Side-chain swaps in an antibody Fv against SdhE

The target is the bacterial FAD assembly factor SdhE: MADQAKLNRLFWHSRRGMRELDLLLVPFVQDVYPSLSEPDQVLYEAFLKMEDQDLYSLLMRRVEAREPGLQRIIDLILDHARG

The starting Fv, numbered sequentially along each of VH and VL, is: VH: EVQLVESGGGLVQPGGSLRLSCAASGFTLGDYLMNWVRQAPGKGLEWVGEIAPKVFRGTTHYAESVKGRFTISRDDSKNSLYLQMNSLKTEDTAVYYCARFGVGPSSAPRSERGRWPWGQGTTVTVSS VL: DIVMTQTPLSLSVTPGQPASISCKSSQSLLYKQGGNLLNWVLQKPGQSPQRLIYEASNRDSGVPDRFSGSGSGTDFTLKISRVEAEDVGVYYCMQNLKLPTFGQGTKLEIK

The predicted pose of the binder on its target:
């Protein structure tokens, strides 16, 4: 389980300052991340280490993710965005 | 089966306007990155612009040659893509294609996820 | 924008002989999480374009194995080991790492 200090840091890392990314990542870290399994939480944390342009290309589905873990976290983020 | 069908092409004078349509079937258009591509007579392919999946709330990007004159939009209830072309120039004369570049949702059949369907094209002629 | 430059722009080949088309990009197309985002597209006479190769070297379903793509970074090549009459058309390289751009096209004809 993530404590509040960790959640605050993840929120700050999820807020990229790019409107298109913030629309997807900020709601996800607030609404979904706290209830994710520990393996899925680790996937999201790893995802956030990528550069903004790479995150954008993957979330837009401009390019296909090669690794199943990367594809899984992308799917979770987009599923939440669809509501 | 997946199909894209363009319509709305025709003859228009320089400075005029025209709206192209692209009707999609066999997939939900708003789940995919969608594109317009054009081909002037005897010339190569030129990307015109894109509209992001619905979750990006209407984000669009355009080639520099059409920026400010062309607008891409989508009507989810009609599963249709549009290209509004204003201030048309003779160099905008081309066949216009709608096309799906990129990849689909994980739930889509594997044989379809990475496919790039194109429409048959609709012809726009800008001439005085 | 990423400029894509193809050579040659026209190619006339005897059936059964090999063909090779070069594509150079103005920026690296290497995407760490997805490889080289270079595609090859064929437009046969009177038809809409169709993708042949994605990510520089992967053939699309139904594409004969006489087609092969190679290269990395900024330099890419499409090869046809034995040209057949059905291969006639215009070949484009195309990148989608950023906003999509196409090469000028290479017209392949049978000699």
């Amino acid at each position: 389980m993530a404590d509040q200090a960790k959640l605050n840091r993840l929120f700050w890392h999820s807020r990229r300052g790019m409107r298109e990314l913030d629309l997807l990542l900020v709601p996800f870290v607030q609404d979904v991340y706290p209830s994710l399994s520990e393996p899925d939480q680790v996937l999201y944390e790893a995802f956030l280490k990528m550069e903004d342009q790479d995150l954008y290309s993957l979330l837009m589905r401009r390019v296909e993710a090669r690794e199943p873990g990367l594809q899984r976290i992308i799917d979770l983020i987009l599923d939440h965005a669809r509501g | 089966e997946v199909q894209l069908v363009e319509s709305g092409g025709g003859l228009v004078q320089p400075g005029g306007s025209l709206r192209l349509s692209c009707a999609a079937s066999g997939f939900t258009l708003g789940d995919y990155l969608m594109n317009w591509v054009r081909q002037a007579p005897g010339k190569g392919l030129e990307w015109v612009g894109e509209i992001a999946p619905k979750v990006f709330r209407g984000t669009t990007h355009y080639a520099e040659s059409v920026k400010g004159r062309f607008t891409i939009s989508r009507d989810d209830s009609k599963n249709s893509l549009y290209l509004q072309m204003n201030s048309l120039k003779t160099e905008d004369t081309a066949v216009y294609y709608c096309a799906r570049f990129g990849v689909g949702p994980s739930s889509a059949p594997r044989s379809e996820r990475g496919r790039w369907p194109w429409g048959q094209g609709t012809t726009v002629t800008v001439s005085s | 924008d990423i400029v894509m430059t193809q050579t040659p722009l026209s190619l006339s080949v005897t059936p059964g002989q090999p063909a090779s088309i070069s594509c150079k990009s103005s920026q690296s197309l290497l995407y760490k999480q997805g490889g080289n985002l270079l595609n090859w597209v064929l437009q046969k006479p009177g038809q809409s374009p169709q993708r042949l190769i994605y990510e520089a070297s992967n053939r699309d379903s139904g594409v004969p194995d006489r087609f092969s793509g190679s290269g990395s970074g900024t330099d890419f090549t499409l090869k046809i080991s034995r040209v057949e009459a059905e291969d006639v058309g215009v070949y484009y390289c195309m990148q989608n790492l950023k906003l999509p751009t196409f090469g000028q096209g290479t017209k392949l004809e049978i000699k």

All structures and changes in binding described here are computed predictions, and none has been confirmed by measurement.

The first candidate, VH Pro105Asp, is predicted to be a far weaker binder than its parent, the starting design. The proline, in CDR-H3, only grazes target Arg61, yet with aspartate the Fv has no reliable placement. The ring may therefore matter more for loop shape than for contact.

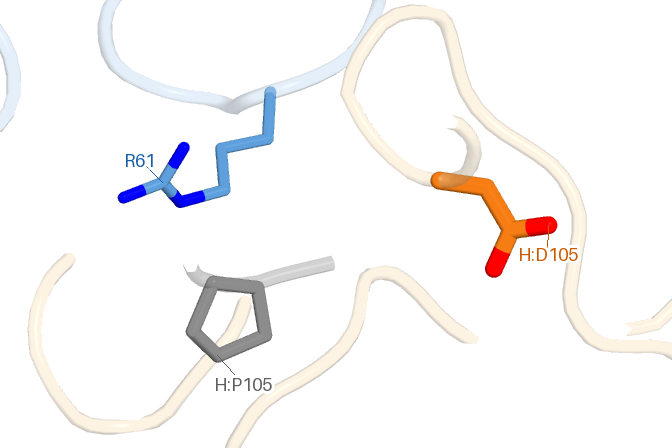
VH Pro105Asp is overlaid on the parent's pose near target Arg61, with the old side chain gray, the new one orange and the target's residues blue. These views use one predicted model apiece and draw its polar contacts as dashes; the text goes by what most predictions agree on, which may be fewer bonds.

Introducing VH Ser106Lys brings a steep decline in predicted binding. This CDR-H3 serine hydrogen-bonds to target Asp75. Lysine could in principle pair with that acid, but no credible complex emerges, which suggests that complementary charge is not enough here.

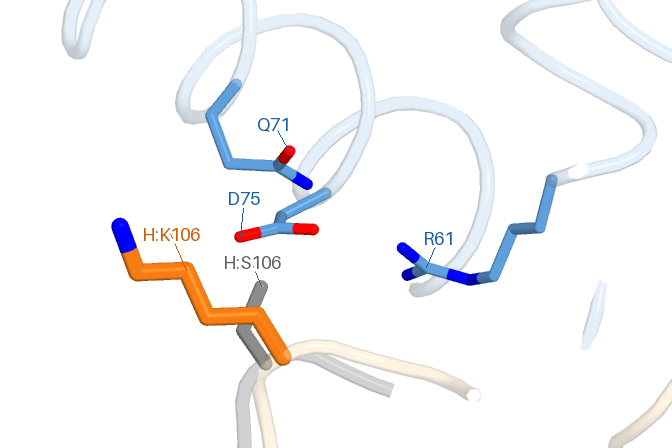
VH Ser106Lys is overlaid on the parent's pose beside target Arg61, Gln71 and Asp75.

The VL Glu55Gln candidate is expected to bind more strongly than the parent, and replaces it. The CDR-L2 glutamate forms a salt bridge with target Arg66, whereas glutamine makes no lasting contact, and the backbone hydrogen bond from VL Gly34 to that arginine also disappears. These losses do not explain the gain.

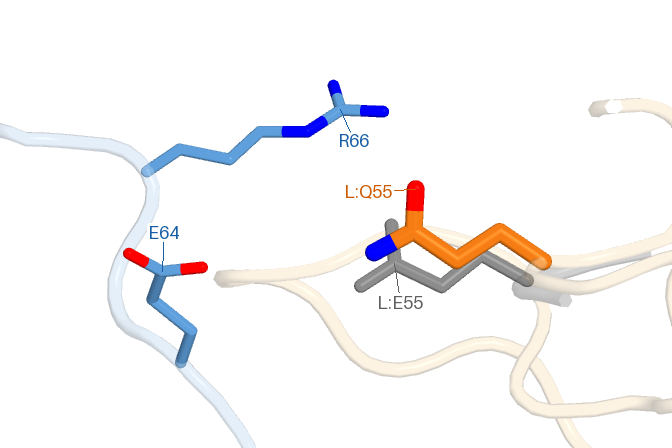
VL Glu55Gln is shown with target Glu64 and Arg66.

The Fv bearing VH Ser106Asn is predicted to hold the target far less well than the parent. Serine both packs against and hydrogen-bonds to target Asp75, while asparagine leaves the binding mode uncertain. Since asparagine is also neutral and polar, size or geometry is the likelier constraint.

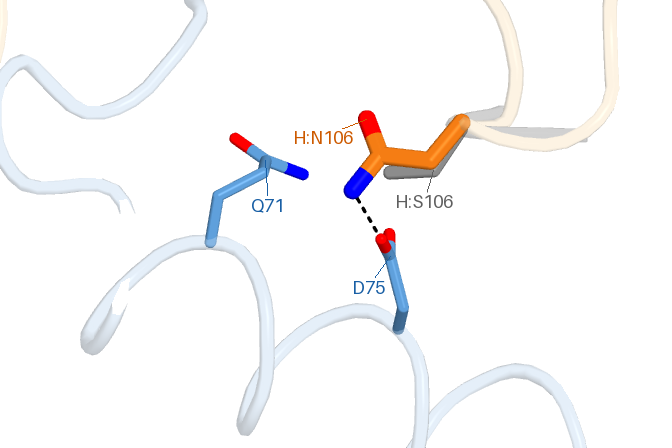
VH Ser106Asn is shown with target Gln71 and Asp75.

For VH Asp31Glu/Val55Ser, computed affinity is lower than the parent's. In CDR-H1, glutamate keeps the salt bridge to target Arg82 and adds packing against it. In CDR-H2, valine rests on target Leu24, Ala81 and Arg82, but serine merely brushes target Leu23 and Leu24. The pose shifts, and VH Glu50 trades its salt bridge with target Arg62 for one with Arg61. Lost nonpolar packing is a plausible cause, although neither swap is tested alone.

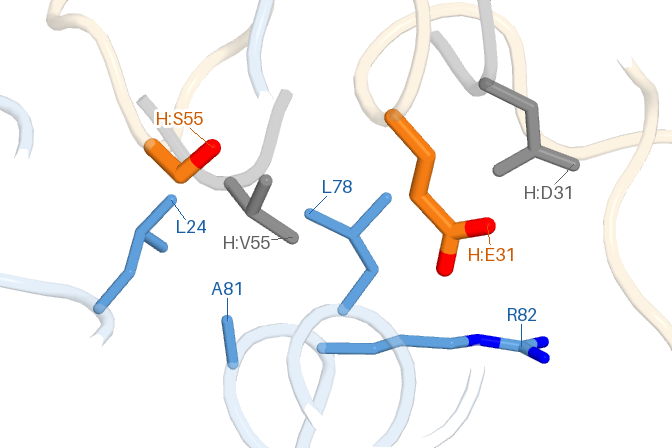
VH Asp31Glu/Val55Ser is shown with target Leu24, Leu78, Ala81 and Arg82.

The pair VH Pro105Ser/VL Gly35Lys is classed by prediction as strongly affinity-reducing. In the parent, the proline lies against target Arg61 and the CDR-L1 glycine skims target Arg66; the candidate has no dependable pose. This fits a need for the proline, though a lysine near an arginine could also contribute.

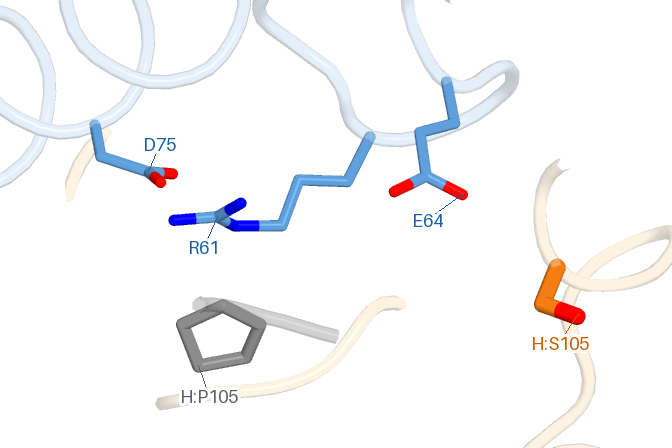
VH Pro105Ser is overlaid on the parent's pose near target Arg61, Glu64 and Asp75.

As a variant of the parent, VL Gly35Leu is predicted to be a weaker binder. Leucine packs against target Arg66, which glycine hardly reaches, but VL Gln33 loses its main-chain hydrogen bond to the same arginine. In this background, the added packing may not repay that loss.

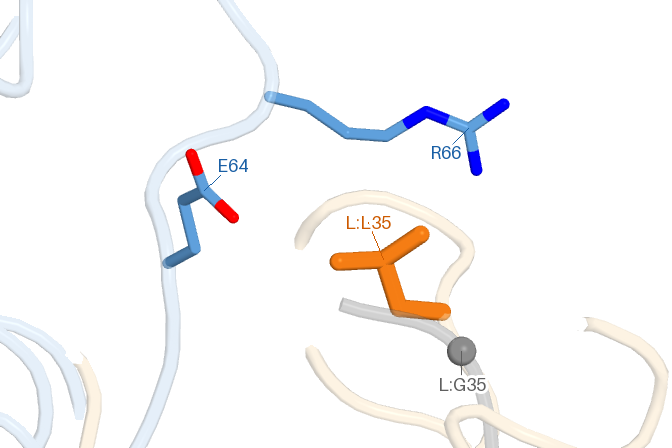
VL Gly35Leu is shown with target Glu64 and Arg66.

Introducing VH Pro53Gln/VL Lys98Glu gives essentially no shift in predicted binding, and the parent is retained. The CDR-H2 glutamine preserves proline's packing on target Met60 and adds a hydrogen bond to its backbone. In CDR-L3, glutamate gives up the bond from the lysine's backbone to target Arg62. Elsewhere, hydrogen bonds form to target Arg19 and Glu20 while the one to Asp75 is lost, so gains and losses may cancel.

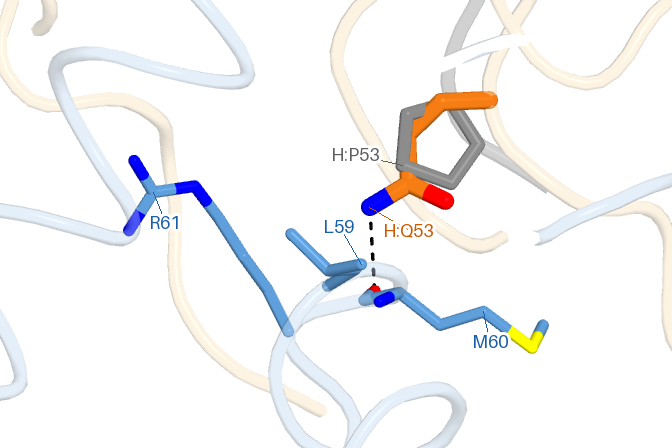
VH Pro53Gln is shown with target Leu59, Met60 and Arg61.

The VH Gly104Asp/VL Asn96Trp candidate is expected to show much weaker binding than the parent. The CDR-H3 glycine lightly touches target Arg61, as the CDR-L3 asparagine does target Arg62 and Val63. With both enlarged, the Fv cannot be placed with confidence, perhaps because one or both lack room.

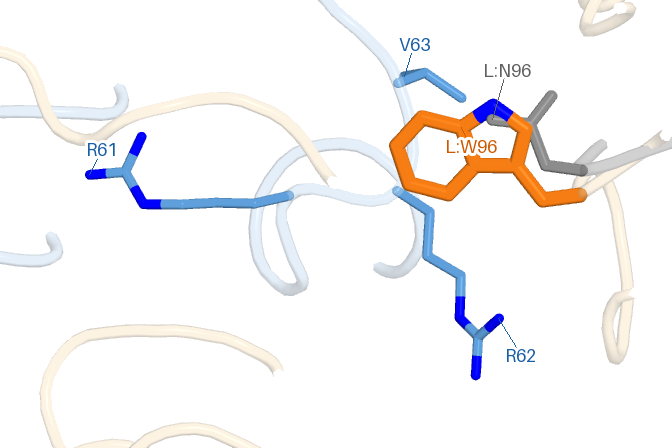
VL Asn96Trp is shown with target Arg61, Arg62 and Val63.

The Fv bearing VH Pro53Gln/VL Gly35Leu is predicted to hold the target better than the parent, and both swaps are carried forward. Glutamine again adds a bond to the backbone of target Met60, and leucine again rests on target Arg66. The backbones of VH Phe56 and Arg57 gain hydrogen bonds to target Arg19, although VH Asp31 loses its salt bridge. Neither earlier candidate carrying one of these swaps improves on its parent, so the benefit appears to depend on context and cannot be assigned to either alone.

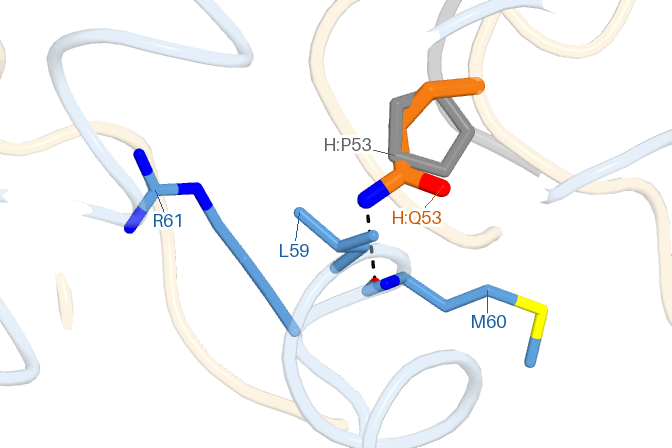
VH Pro53Gln, here from the pairing with VL Gly35Leu, is shown with target Leu59, Met60 and Arg61.

For VL Tyr31Phe, computed affinity is higher, and this candidate becomes the parent. The CDR-L1 tyrosine packs only on target Val63, whereas phenylalanine also meets target Asp54, Ser57 and Leu58. Removing the hydroxyl probably lets the ring settle closer without burying a polar group. VH Val103 also gains packing on target Val63, and VH Arg113 a salt bridge with target Glu64.

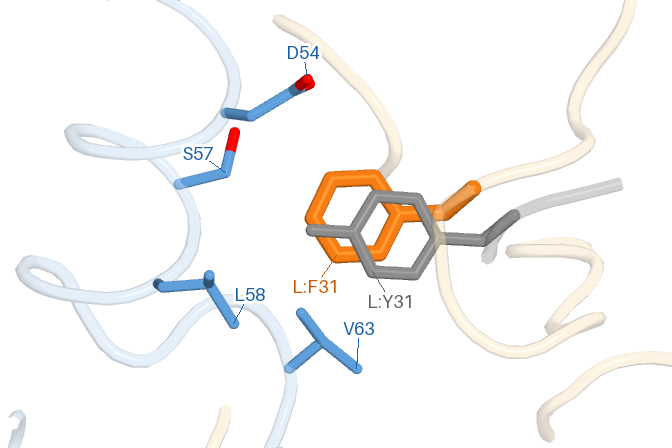
VL Tyr31Phe is shown with target Asp54, Ser57, Leu58 and Val63.

The pair VH Gln53Met/Phe56Tyr is predicted to be strongly affinity-reducing. Methionine packs on target Met60 and Arg61 but cannot donate glutamine's hydrogen bond. The CDR-H2 phenylalanine sits among target Glu20, Leu24, Tyr56, Leu59 and Met60; tyrosine bonds to the backbone of target Leu59 but no longer packs on it or on target Tyr56. Either the missing bond or a hydroxyl in this largely nonpolar site could be responsible.

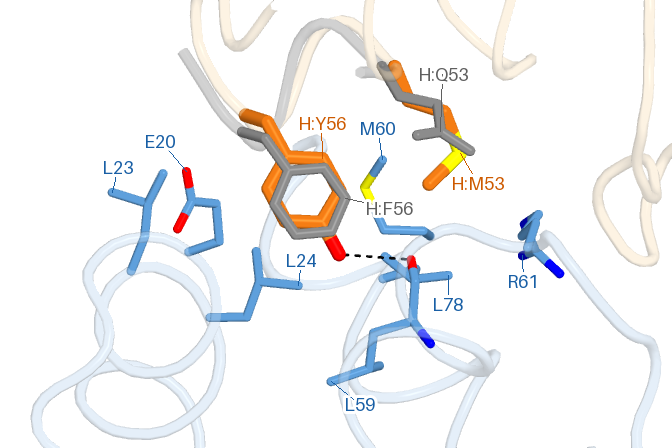
VH Gln53Met/Phe56Tyr is shown with target residues including Glu20, Leu24, Leu59, Met60 and Arg61.

As a variant of the parent, VH Gly104Lys is a weaker binder in the prediction. Glycine's backbone hydrogen bond to target Arg61 gives way to a glancing contact, and CDR-H3 loses its packing on target Val63 and its salt bridge to target Glu64. The loop may need a conformation that glycine adopts most easily.

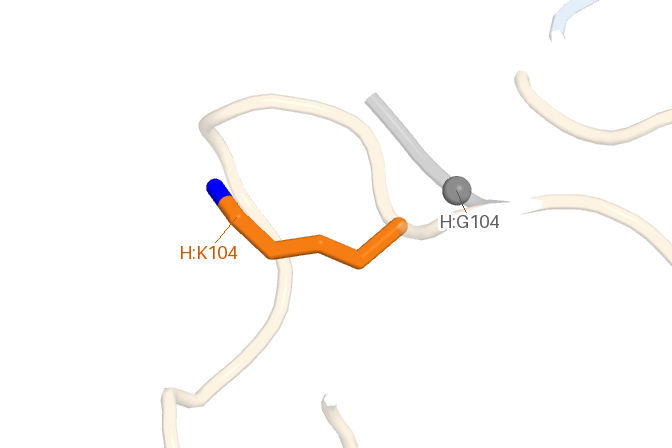
VH Gly104Lys is shown with no target residue near enough to be drawn.

Introducing VH Leu33Lys/Phe56Glu produces a large decline in modelled binding. The CDR-H1 leucine lies on target Met60 and Arg62, and the phenylalanine shares that methionine. With both charged, the Fv adopts a different pose, in which lysine pairs with target Asp54 and glutamate meets target Met50 and the backbone of Arg66. The original arrangement probably depends on nonpolar cover for the methionine.

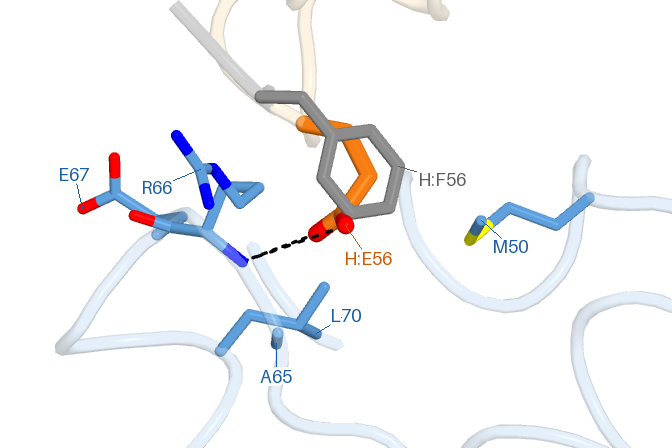
VH Phe56Glu is shown near target Met50, Ala65, Arg66, Glu67 and Leu70, with the parent overlaid on the candidate's pose.

The VH Gly102Gln candidate is expected to bind far more weakly than the parent. This CDR-H3 glycine scarcely contacts target Arg61 and Arg62, while glutamine packs on the former and bonds to the backbones of target Met60 and Arg61. However, VH Val103 loses its main-chain bond to target Arg61, and VH Leu33 its packing on target Arg62. The new contacts seem to displace more valuable ones.

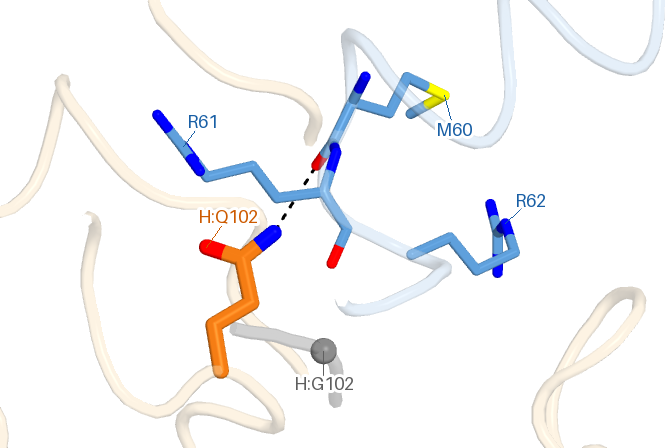
VH Gly102Gln is shown with target Met60, Arg61 and Arg62.

The Fv bearing VH Ser106Pro is predicted to hold the target less well than the parent. Proline touches target Asp75 but cannot donate serine's hydrogen bond. Together with the lysine and asparagine results, this suggests a preference for a small donor.

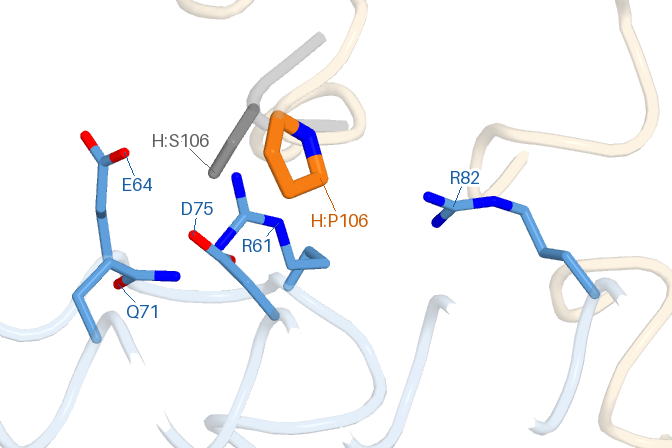
VH Ser106Pro is shown with target Arg61, Glu64, Gln71, Asp75 and Arg82.

The best design overall carries VH Pro53Gln and VL Tyr31Phe/Gly35Leu/Glu55Gln. It is predicted to bind far better than the starting Fv, through a confidently modelled interface, and its sequence is: VH: EVQLVESGGGLVQPGGSLRLSCAASGFTLGDYLMNWVRQAPGKGLEWVGEIAQKVFRGTTHYAESVKGRFTISRDDSKNSLYLQMNSLKTEDTAVYYCARFGVGPSSAPRSERGRWPWGQGTTVTVSS VL: DIVMTQTPLSLSVTPGQPASISCKSSQSLLFKQGLNLLNWVLQKPGQSPQRLIYQASNRDSGVPDRFSGSGSGTDFTLKISRVEAEDVGVYYCMQNLKLPTFGQGTKLEIK

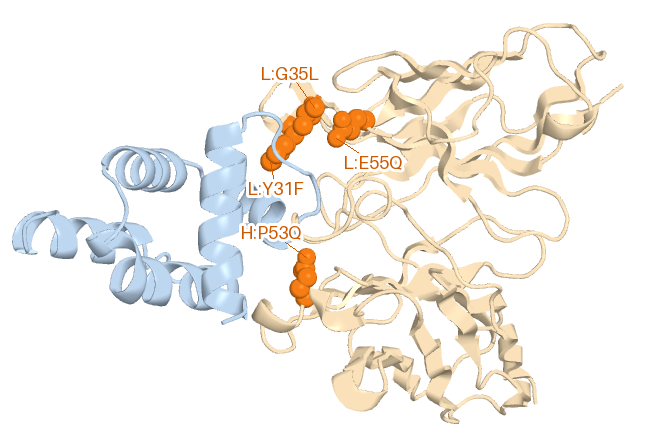
The final complex is shown with SdhE in pale blue, the Fv in pale orange and the swapped side chains as orange spheres.

The predictions favor a binder that covers the nonpolar surface around target Met60 and Val63 while hydrogen-bonding to the neighboring backbone. On the methionine, this means hydrophobic VH Leu33 and Phe56, with the amide of VH Gln53 reaching its main chain. On the valine, it means VH Val103, VL Leu37 and a ring without a hydroxyl at VL position 31. VH Glu50 and Arg113 supply salt bridges to target Arg62 and Glu64, and VH Val55 adds nonpolar packing near the target's C-terminus. Near target Arg66, neutral glutamine is preferred to glutamate at VL position 55, and VL Leu35 is favored only in company with VH Gln53.

In CDR-H3, the predictions favor keeping VH Gly102, Gly104 and Pro105 beside target Arg61, and the small hydroxyl of VH Ser106 at target Asp75. They disfavor adding bulk or charge along this stretch, placing charges over target Met60, and gaining side-chain contacts at the expense of existing main-chain hydrogen bonds.